Designing a minibinder against a RelE/ParE family toxin

The target is a type II toxin-antitoxin system RelE/ParE family toxin from Alphaproteobacteria.

Target sequence: MKARARPKVIVAKFWKAAGSESEPVREWLLDQAAGDRKDIGGDIHRVETEWPNVGLPLVRALGGGLFEVRSNLVDRTARVIFAVDDGSLVLLHAFIKKAQATPKHDLDLARGRWDKWQKAKK

Starting binder: HKKKEKEIKKLKKEIKKLEKQIEKIDKKLQKLALIWLKIKQIMKKMPNKNSKKYKKLAKKIKKIDKIEKKLFEKAEKLWEEQDEVIEELEELQ

Structure prediction before any mutation:
């Protein structure tokens, strides 16, 4: 008898532009090594089960409704920027970074995708 | 040898000091971010977007946005400073 998985409180969804089949974060995850993908996916799942009772070091707020999941890999940190929409974690952008600071370019890209998601939804 | 060892200890102390400052800011930011989400959920469910109550909540969101921006920028500057200290430490080791 397998141990029962904890129920998700909030469910991850991959962002895509209206009219597009491309899901940038999904494709980014598939490009990662299998072990790294498993670690990052596990961290996202932990957010799905613990939200909103999850913060540093795993989750950092970025302001304006944006957050990031911080996954410590062997020699670098993966970051997945997300927003919350009606019981969903919308995964907006992902990247690898050695430094602790979040680059302005990556934050702006994620904010732009979040804006597009909100407009397309209604 | 002793001079280098003293400098390494100084840099490690500075890294720890910055870490504590950043942690304080990020905790405040996290709390504000969750309040922000709760207010947005309330506003989404309100039928009259022109009501006095809705406009009051919208003003509160704008105030929180300003505070979040300041806290985020302050934390980012401290993390950039910490990254520089870490790099200096790595050069000595």

All structures and binding effects here are computed predictions, not measurements.

1. Q: This mutant changes the binder's Ala33 to Gly, Leu37 to Ile, Glu76 to Lys and Asp83 to Glu. On the target, Ala33 touches Phe67, Leu37 touches Phe67 and Val84, Glu76 pairs with Arg60, and Asp83 hydrogen-bonds to Gln100. Might it bind more poorly? A: Yes, poorer binding is expected, so the start remains the reference, the best design so far. Ile37 keeps its partners, but the other three contacts fade. Lysine probably suits the positive Arg60 badly.

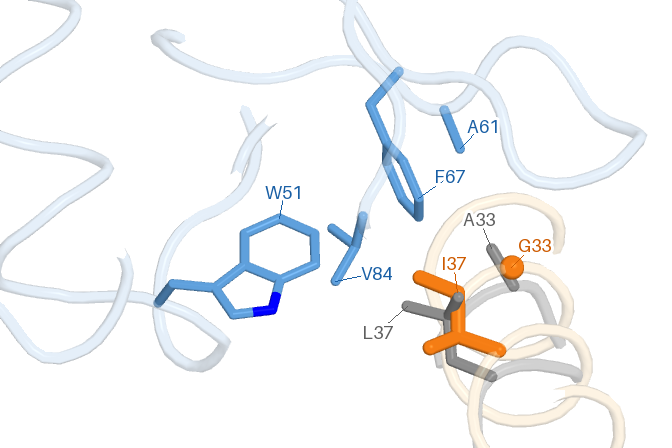
Leu37 to Ile and Ala33 to Gly near the target's Phe67 and Val84, with old side chains gray, new ones orange and target residues blue. Here and below, any dashes link polar atoms that lie close in one sampled model; the discussion ignores those that don't recur across predictions.

2. Q: Leu29 rests on the target's Ala61, and Glu76 pairs with its Arg60. Do Leu29 to His and Glu76 to Asp make the binder less effective? A: No, it is predicted to be more effective, and becomes the reference. His29 also reaches Leu62, while Asp76 keeps the salt bridge. New hydrogen bonds to the target's backbone from Val59 to Ala61 suggest a closer fit.

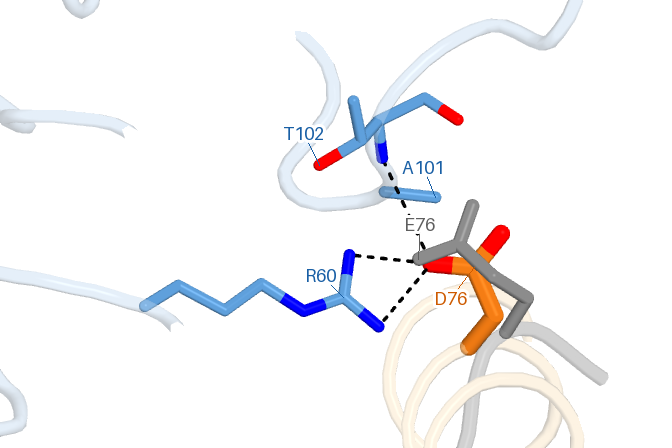
Glu76 to Asp beside the target's Arg60, Ala101 and Thr102.

3. Q: Would I regret ordering Ile22 to Val, Leu34 to Phe, Asp65 to Ser and Glu68 to Asp? Ile22 and Asp65 graze the target, Leu34 sits on its Trp51 and Pro52, and Glu68 meets Gly63 and Gly64. A: Probably; predicted binding gets much worse. Phe34 adds Phe67, but Asp68 loses Gly63, and the binder's Phe72 leaves Arg60. Extra bulk or shorter reach may shift the helices.

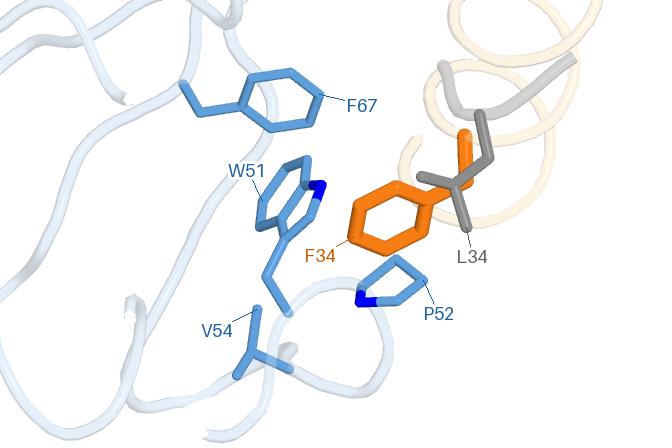
Leu34 to Phe among the target's Trp51, Pro52 and Phe67.

4. Q: What's the verdict on Ala33 to Arg and Gln82 to Thr? Ala33 lies against the target's Phe67, and Gln82 brushes its Gln100. A: Unfavorable: far weaker predicted binding, with no reliable docked structure. A long, charged arginine probably cannot fit where alanine sat.

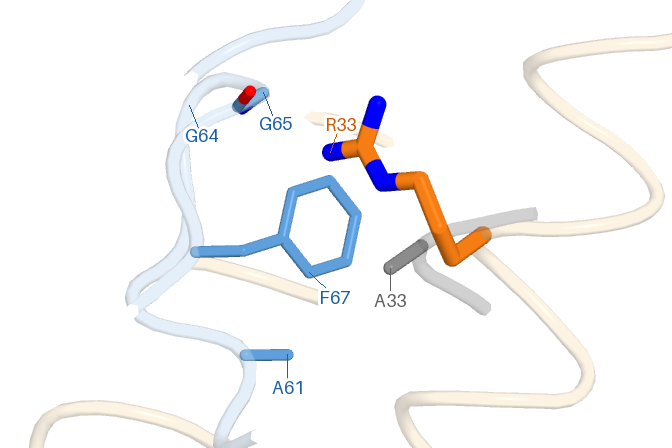
Ala33 to Arg near the target's Ala61 and Phe67.

5. Q: Good or bad for binding: Asp26 to Glu and Gln30 to Met? The originals hydrogen-bond to the target's backbone at Ala61 and Val59, respectively. A: Neither, by prediction, and the reference stays. Glu26 pairs with Arg60 and Met30 lies against Trp51 and Phe67, perhaps offsetting the lost hydrogen bonds.

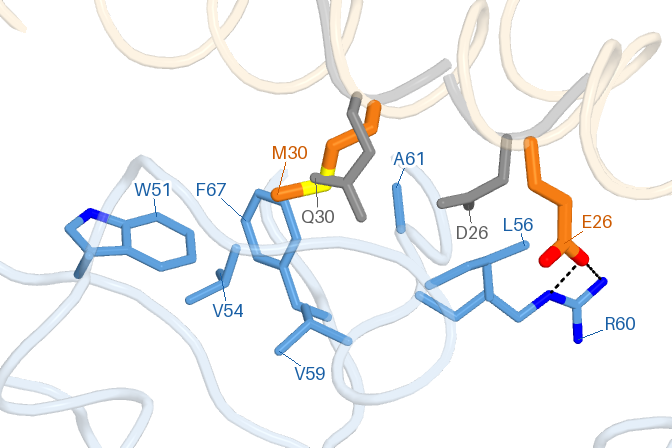
Gln30 to Met and Asp26 to Glu around the target's Trp51, Arg60 and Phe67.

6. Q: Excuse the basic question, but what do Ala75 to Gln, Trp79 to Thr, Glu80 to Leu and Asp83 to Val do to affinity? Trp79 covers the target's Leu56, Arg60, Arg70 and Gln100, Asp83 bonds to Gln100, and the others contribute little contact. A: They sharply reduce predicted affinity. Thr79 reaches only Ala101, and valine's side chain cannot hydrogen-bond, so the hold on the Gln100 loop likely slackens.

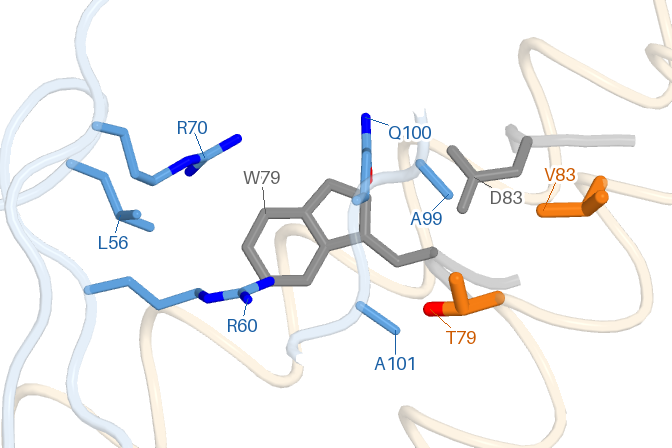
Trp79 to Thr and Asp83 to Val near the target's Arg60 and Gln100.

7. Q: Might Glu68 to Leu with Glu90 to Asp bind more poorly? Glu68 hydrogen-bonds to the target's Gly64 backbone, while Glu90 has no lasting partner. A: Yes, much poorer binding is expected. Neither new residue holds the target. Position 68 is the likelier cause, since leucine offers exposed backbone no polar partner.

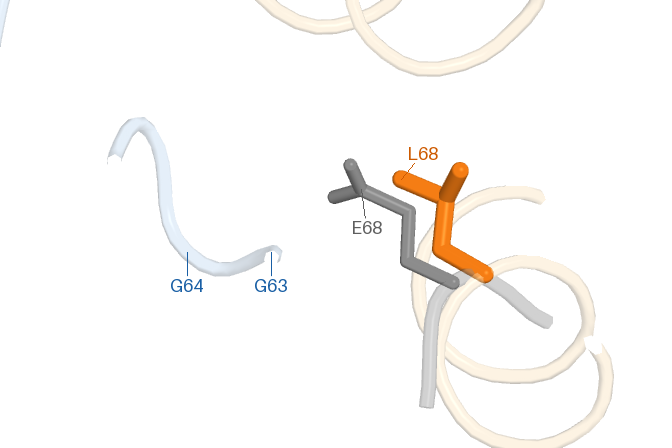
Glu68 to Leu beside the target's Gly63 and Gly64.

8. Q: Do Glu23 to Met, Trp36 to Tyr, Ala75 to Ser and Trp79 to Met make the binder less effective? On the target, Glu23 touches Leu56, Trp36 covers Gly64 and Gly65, Ala75 grazes Arg60, and Trp79 spans Leu56, Arg60, Arg70 and Gln100. A: No, it is predicted to be more effective, and becomes the reference. Met23 and Tyr36 keep the same partners, Ser75 hydrogen-bonds to Arg60, and Met79 fits against Arg60, Gln100 and Ala101. The new hydroxyl and a greasier neighbor for Leu56 may help, though no substitution is isolated.

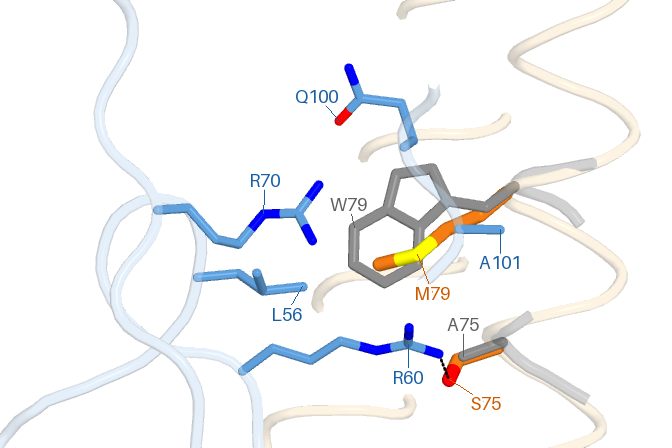
Trp79 to Met and Ala75 to Ser around the target's Arg60 and Gln100.

9. Q: Would I regret Glu68 to Arg, Met79 to Gln, Asp83 to Asn and Glu90 to Tyr? Glu68 holds the target's Gly64, Met79 and Asp83 meet Gln100, and Glu90 now pairs with Lys98. A: Probably; predicted binding collapses, leaving no trustworthy placement. Removing three acids and adding an arginine may be costly against a surface bearing Arg60 and Lys98.

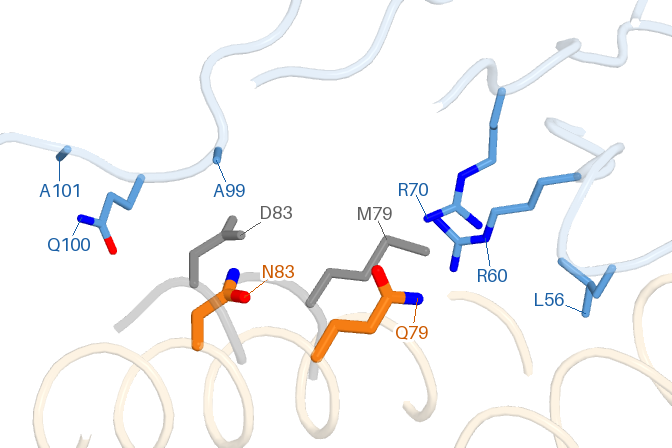
Met79 to Gln and Asp83 to Asn near the target's Arg60 and Gln100.

10. Q: What's the verdict on Leu34 to Ile, Asp65 to Ala, Glu68 to Asn and Phe72 to Tyr? On the target, Leu34 touches Trp51 and Pro52, Asp65 skims Gly64, Glu68 bonds to it, and Phe72 contacts Arg60, Leu62 and Leu107. A: Unfavorable: weaker modelled binding. Ile34 and Tyr72 retain those partners, but Ala65 and Asn68 have none, which points toward the released glycine loop.

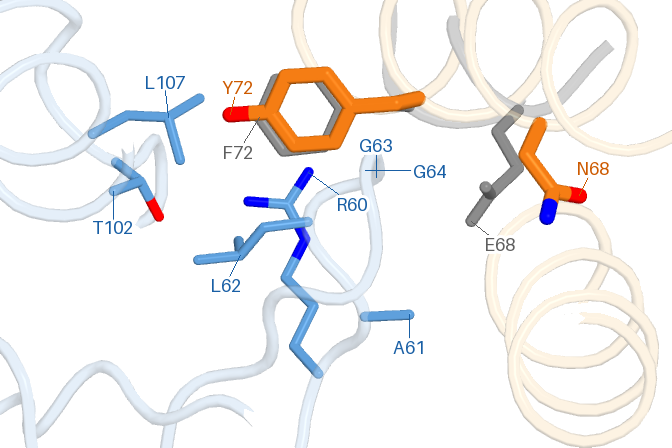
Phe72 to Tyr and Glu68 to Asn near the target's Leu62 and Gly64.

11. Q: Good or bad: Gln41 to Phe, Glu68 to Gln, Phe72 to Tyr and Asp76 to Leu? Gln41 bonds to the target's Asp86 and Glu68 to Gly64, while Phe72 and Asp76 flank Arg60. A: Bad for predicted binding. Phe41 loses its partner, Gln68 hardly reaches the glycines, and Tyr72 and Leu76 both leave Arg60. The lost polar contacts plausibly add up.

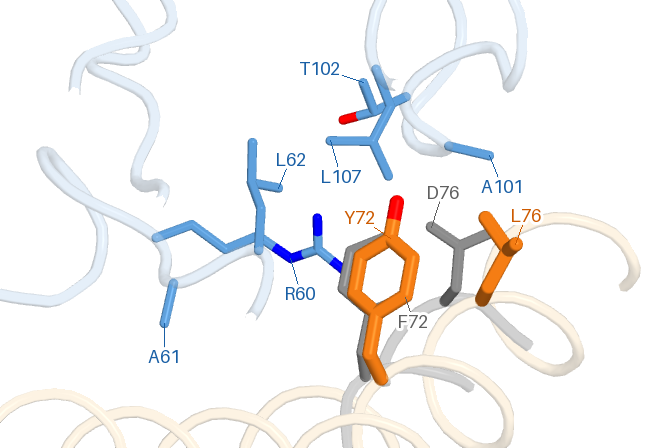
Phe72 to Tyr and Asp76 to Leu near the target's Arg60 and Leu107.

12. Q: Another basic question: what do His29 to Tyr and Gln30 to Met do to affinity? His29 touches the target's Ala61 and Leu62, and Gln30 bonds to its Val59. A: They reduce predicted affinity. Tyr29 gains backbone hydrogen bonds to Leu62 and Gly63, while Met30 trades the Val59 bond for packing on Val54 and Phe67. Met30 was tolerated in mutant 5, and the contacts don't clearly explain this drop.

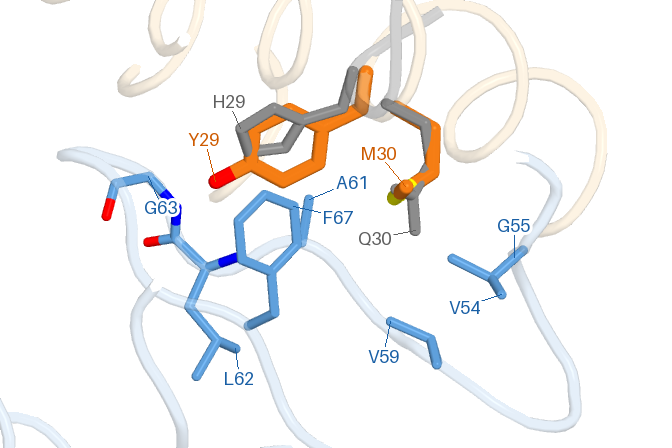
Gln30 to Met and His29 to Tyr around the target's Val59, Leu62 and Phe67.

13. Q: Might Asp26 to Val, Glu68 to Tyr, Phe72 to Glu and Asp76 to Asn bind more poorly? Glu68 holds the target's Gly64, and the other three surround Arg60. A: Yes, far poorer binding is expected, and no dependable complex emerges. Putting a charge against the target's Leu62 and Leu107, where Phe72 sat, is one plausible cause.

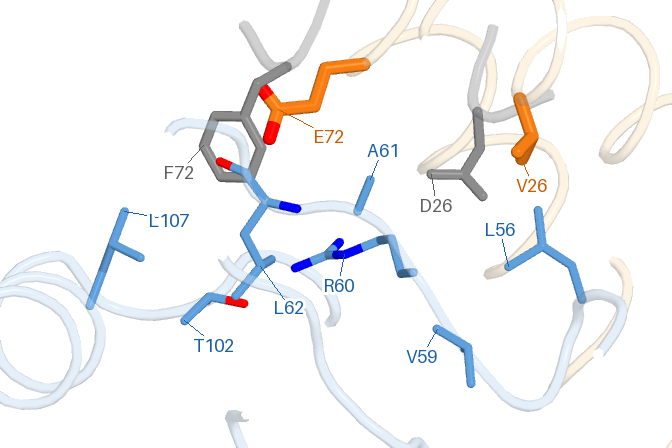
Phe72 to Glu and Asp26 to Val near the target's Arg60, Leu62 and Leu107.

14. Q: Do Gln30 to Val, Leu34 to Trp, Leu37 to Trp and Asp83 to Leu make the binder less effective? Both leucines touch the target's Trp51, while Gln30 and Asp83 bond to its backbone. A: Yes, much less effective in the model. Val30 and Leu83 lose those bonds, Trp34 leaves Trp51, and Trp37 leaves Phe67. Two tryptophans may overfill this patch.

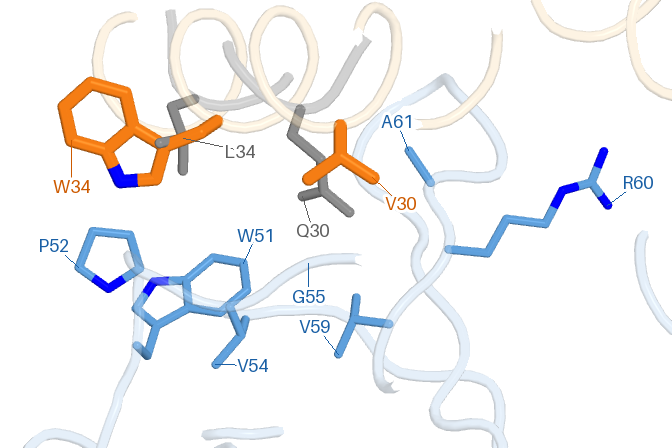
Gln30 to Val and Leu34 to Trp near the target's Trp51, Pro52 and Val59.

15. Q: Would I regret Gln41 to Met, Asn48 to Asp, Asp76 to Asn and Glu80 to Asp? Gln41 bonds to the target's Asp86, Asp76 pairs with Arg60, and the others make little or no contact. A: Not really; predicted binding is about unchanged, and the reference stays. Met41 only brushes Asp86, but Asn76 hydrogen-bonds to Arg60, suggesting that a small polar group can stand in for the charge.

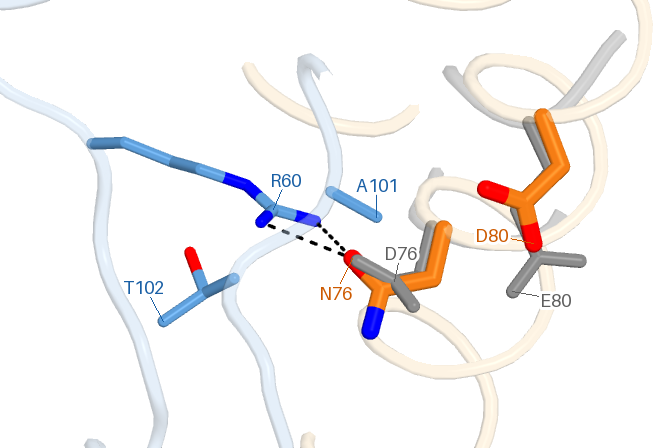
Asp76 to Asn and Glu80 to Asp near the target's Arg60 and Ala101.

16. Q: What's the verdict on Asp76 to Tyr and Glu90 to Tyr? These acids pair with the target's Arg60 and Lys98, respectively. A: Unfavorable: much weaker predicted binding. Both salt bridges vanish, and Tyr76 touches only Ala101. Its ring seems a poor partner for Arg60 here.

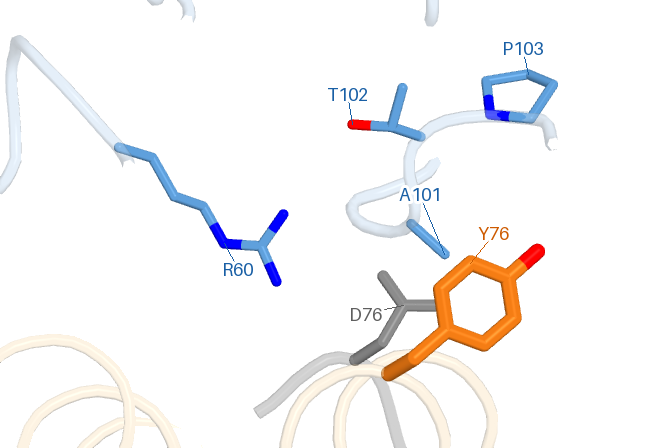
Asp76 to Tyr near the target's Arg60, Ala101 and Thr102.

17. Q: Good or bad: His29 to Val with Asp76 to Tyr? His29 touches the target's Ala61 and Leu62, and Asp76 holds Arg60 and Thr102. A: Very bad for predicted binding. Val29 loses Leu62, and Tyr76 keeps the Thr102 bond but again misses Arg60. Two large drops sharing Tyr76 implicate it, although it is never tried alone.

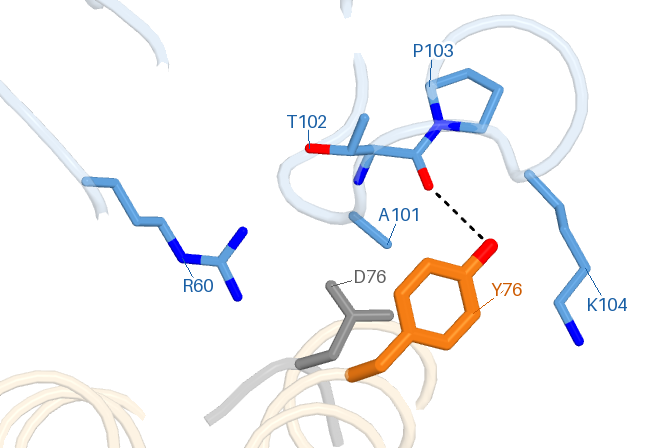
Asp76 to Tyr beside the target's Arg60, Thr102 and Lys104.

The best predicted design is mutant 8, which carries Met23, His29, Tyr36, Ser75, Asp76 and Met79.

Final binder: HKKKEKEIKKLKKEIKKLEKQIMKIDKKHQKLALIYLKIKQIMKKMPNKNSKKYKKLAKKIKKIDKIEKKLFEKSDKLMEEQDEVIEELEELQ

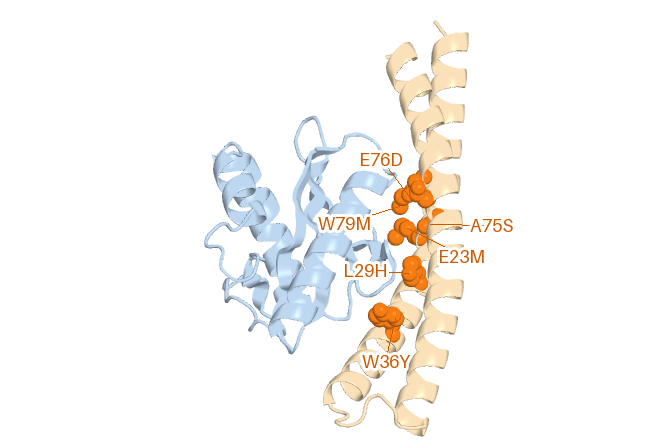
The final complex, with the target pale blue, the binder pale orange and side chains that differ from the start as orange spheres.

So what does this target want? The predictions favor surrounding its Arg60 with the binder's Asp26, Phe72, Ser75, Met79 and a short polar residue at 76, either Asp or Asn. On the first helix, they favor His29 and Gln30 along the target's Val59 to Leu62 stretch, a small Ala33 against Phe67, leucines at 34 and 37 against Trp51, and an aromatic at 36 over Gly64 and Gly65.

They also favor keeping Glu68 on the target's Gly64 backbone and Asp83 on the Gln100 loop, since every mutant altering either fares worse. At the edges, the binder's Lys44 and Glu90 meet opposite charges. The models argue against arginine at 33, oversized rings at 34 and 37, a charge at 72, and lysine, leucine or tyrosine at 76. Because the substitutions always come in groups, each of these preferences is an inference.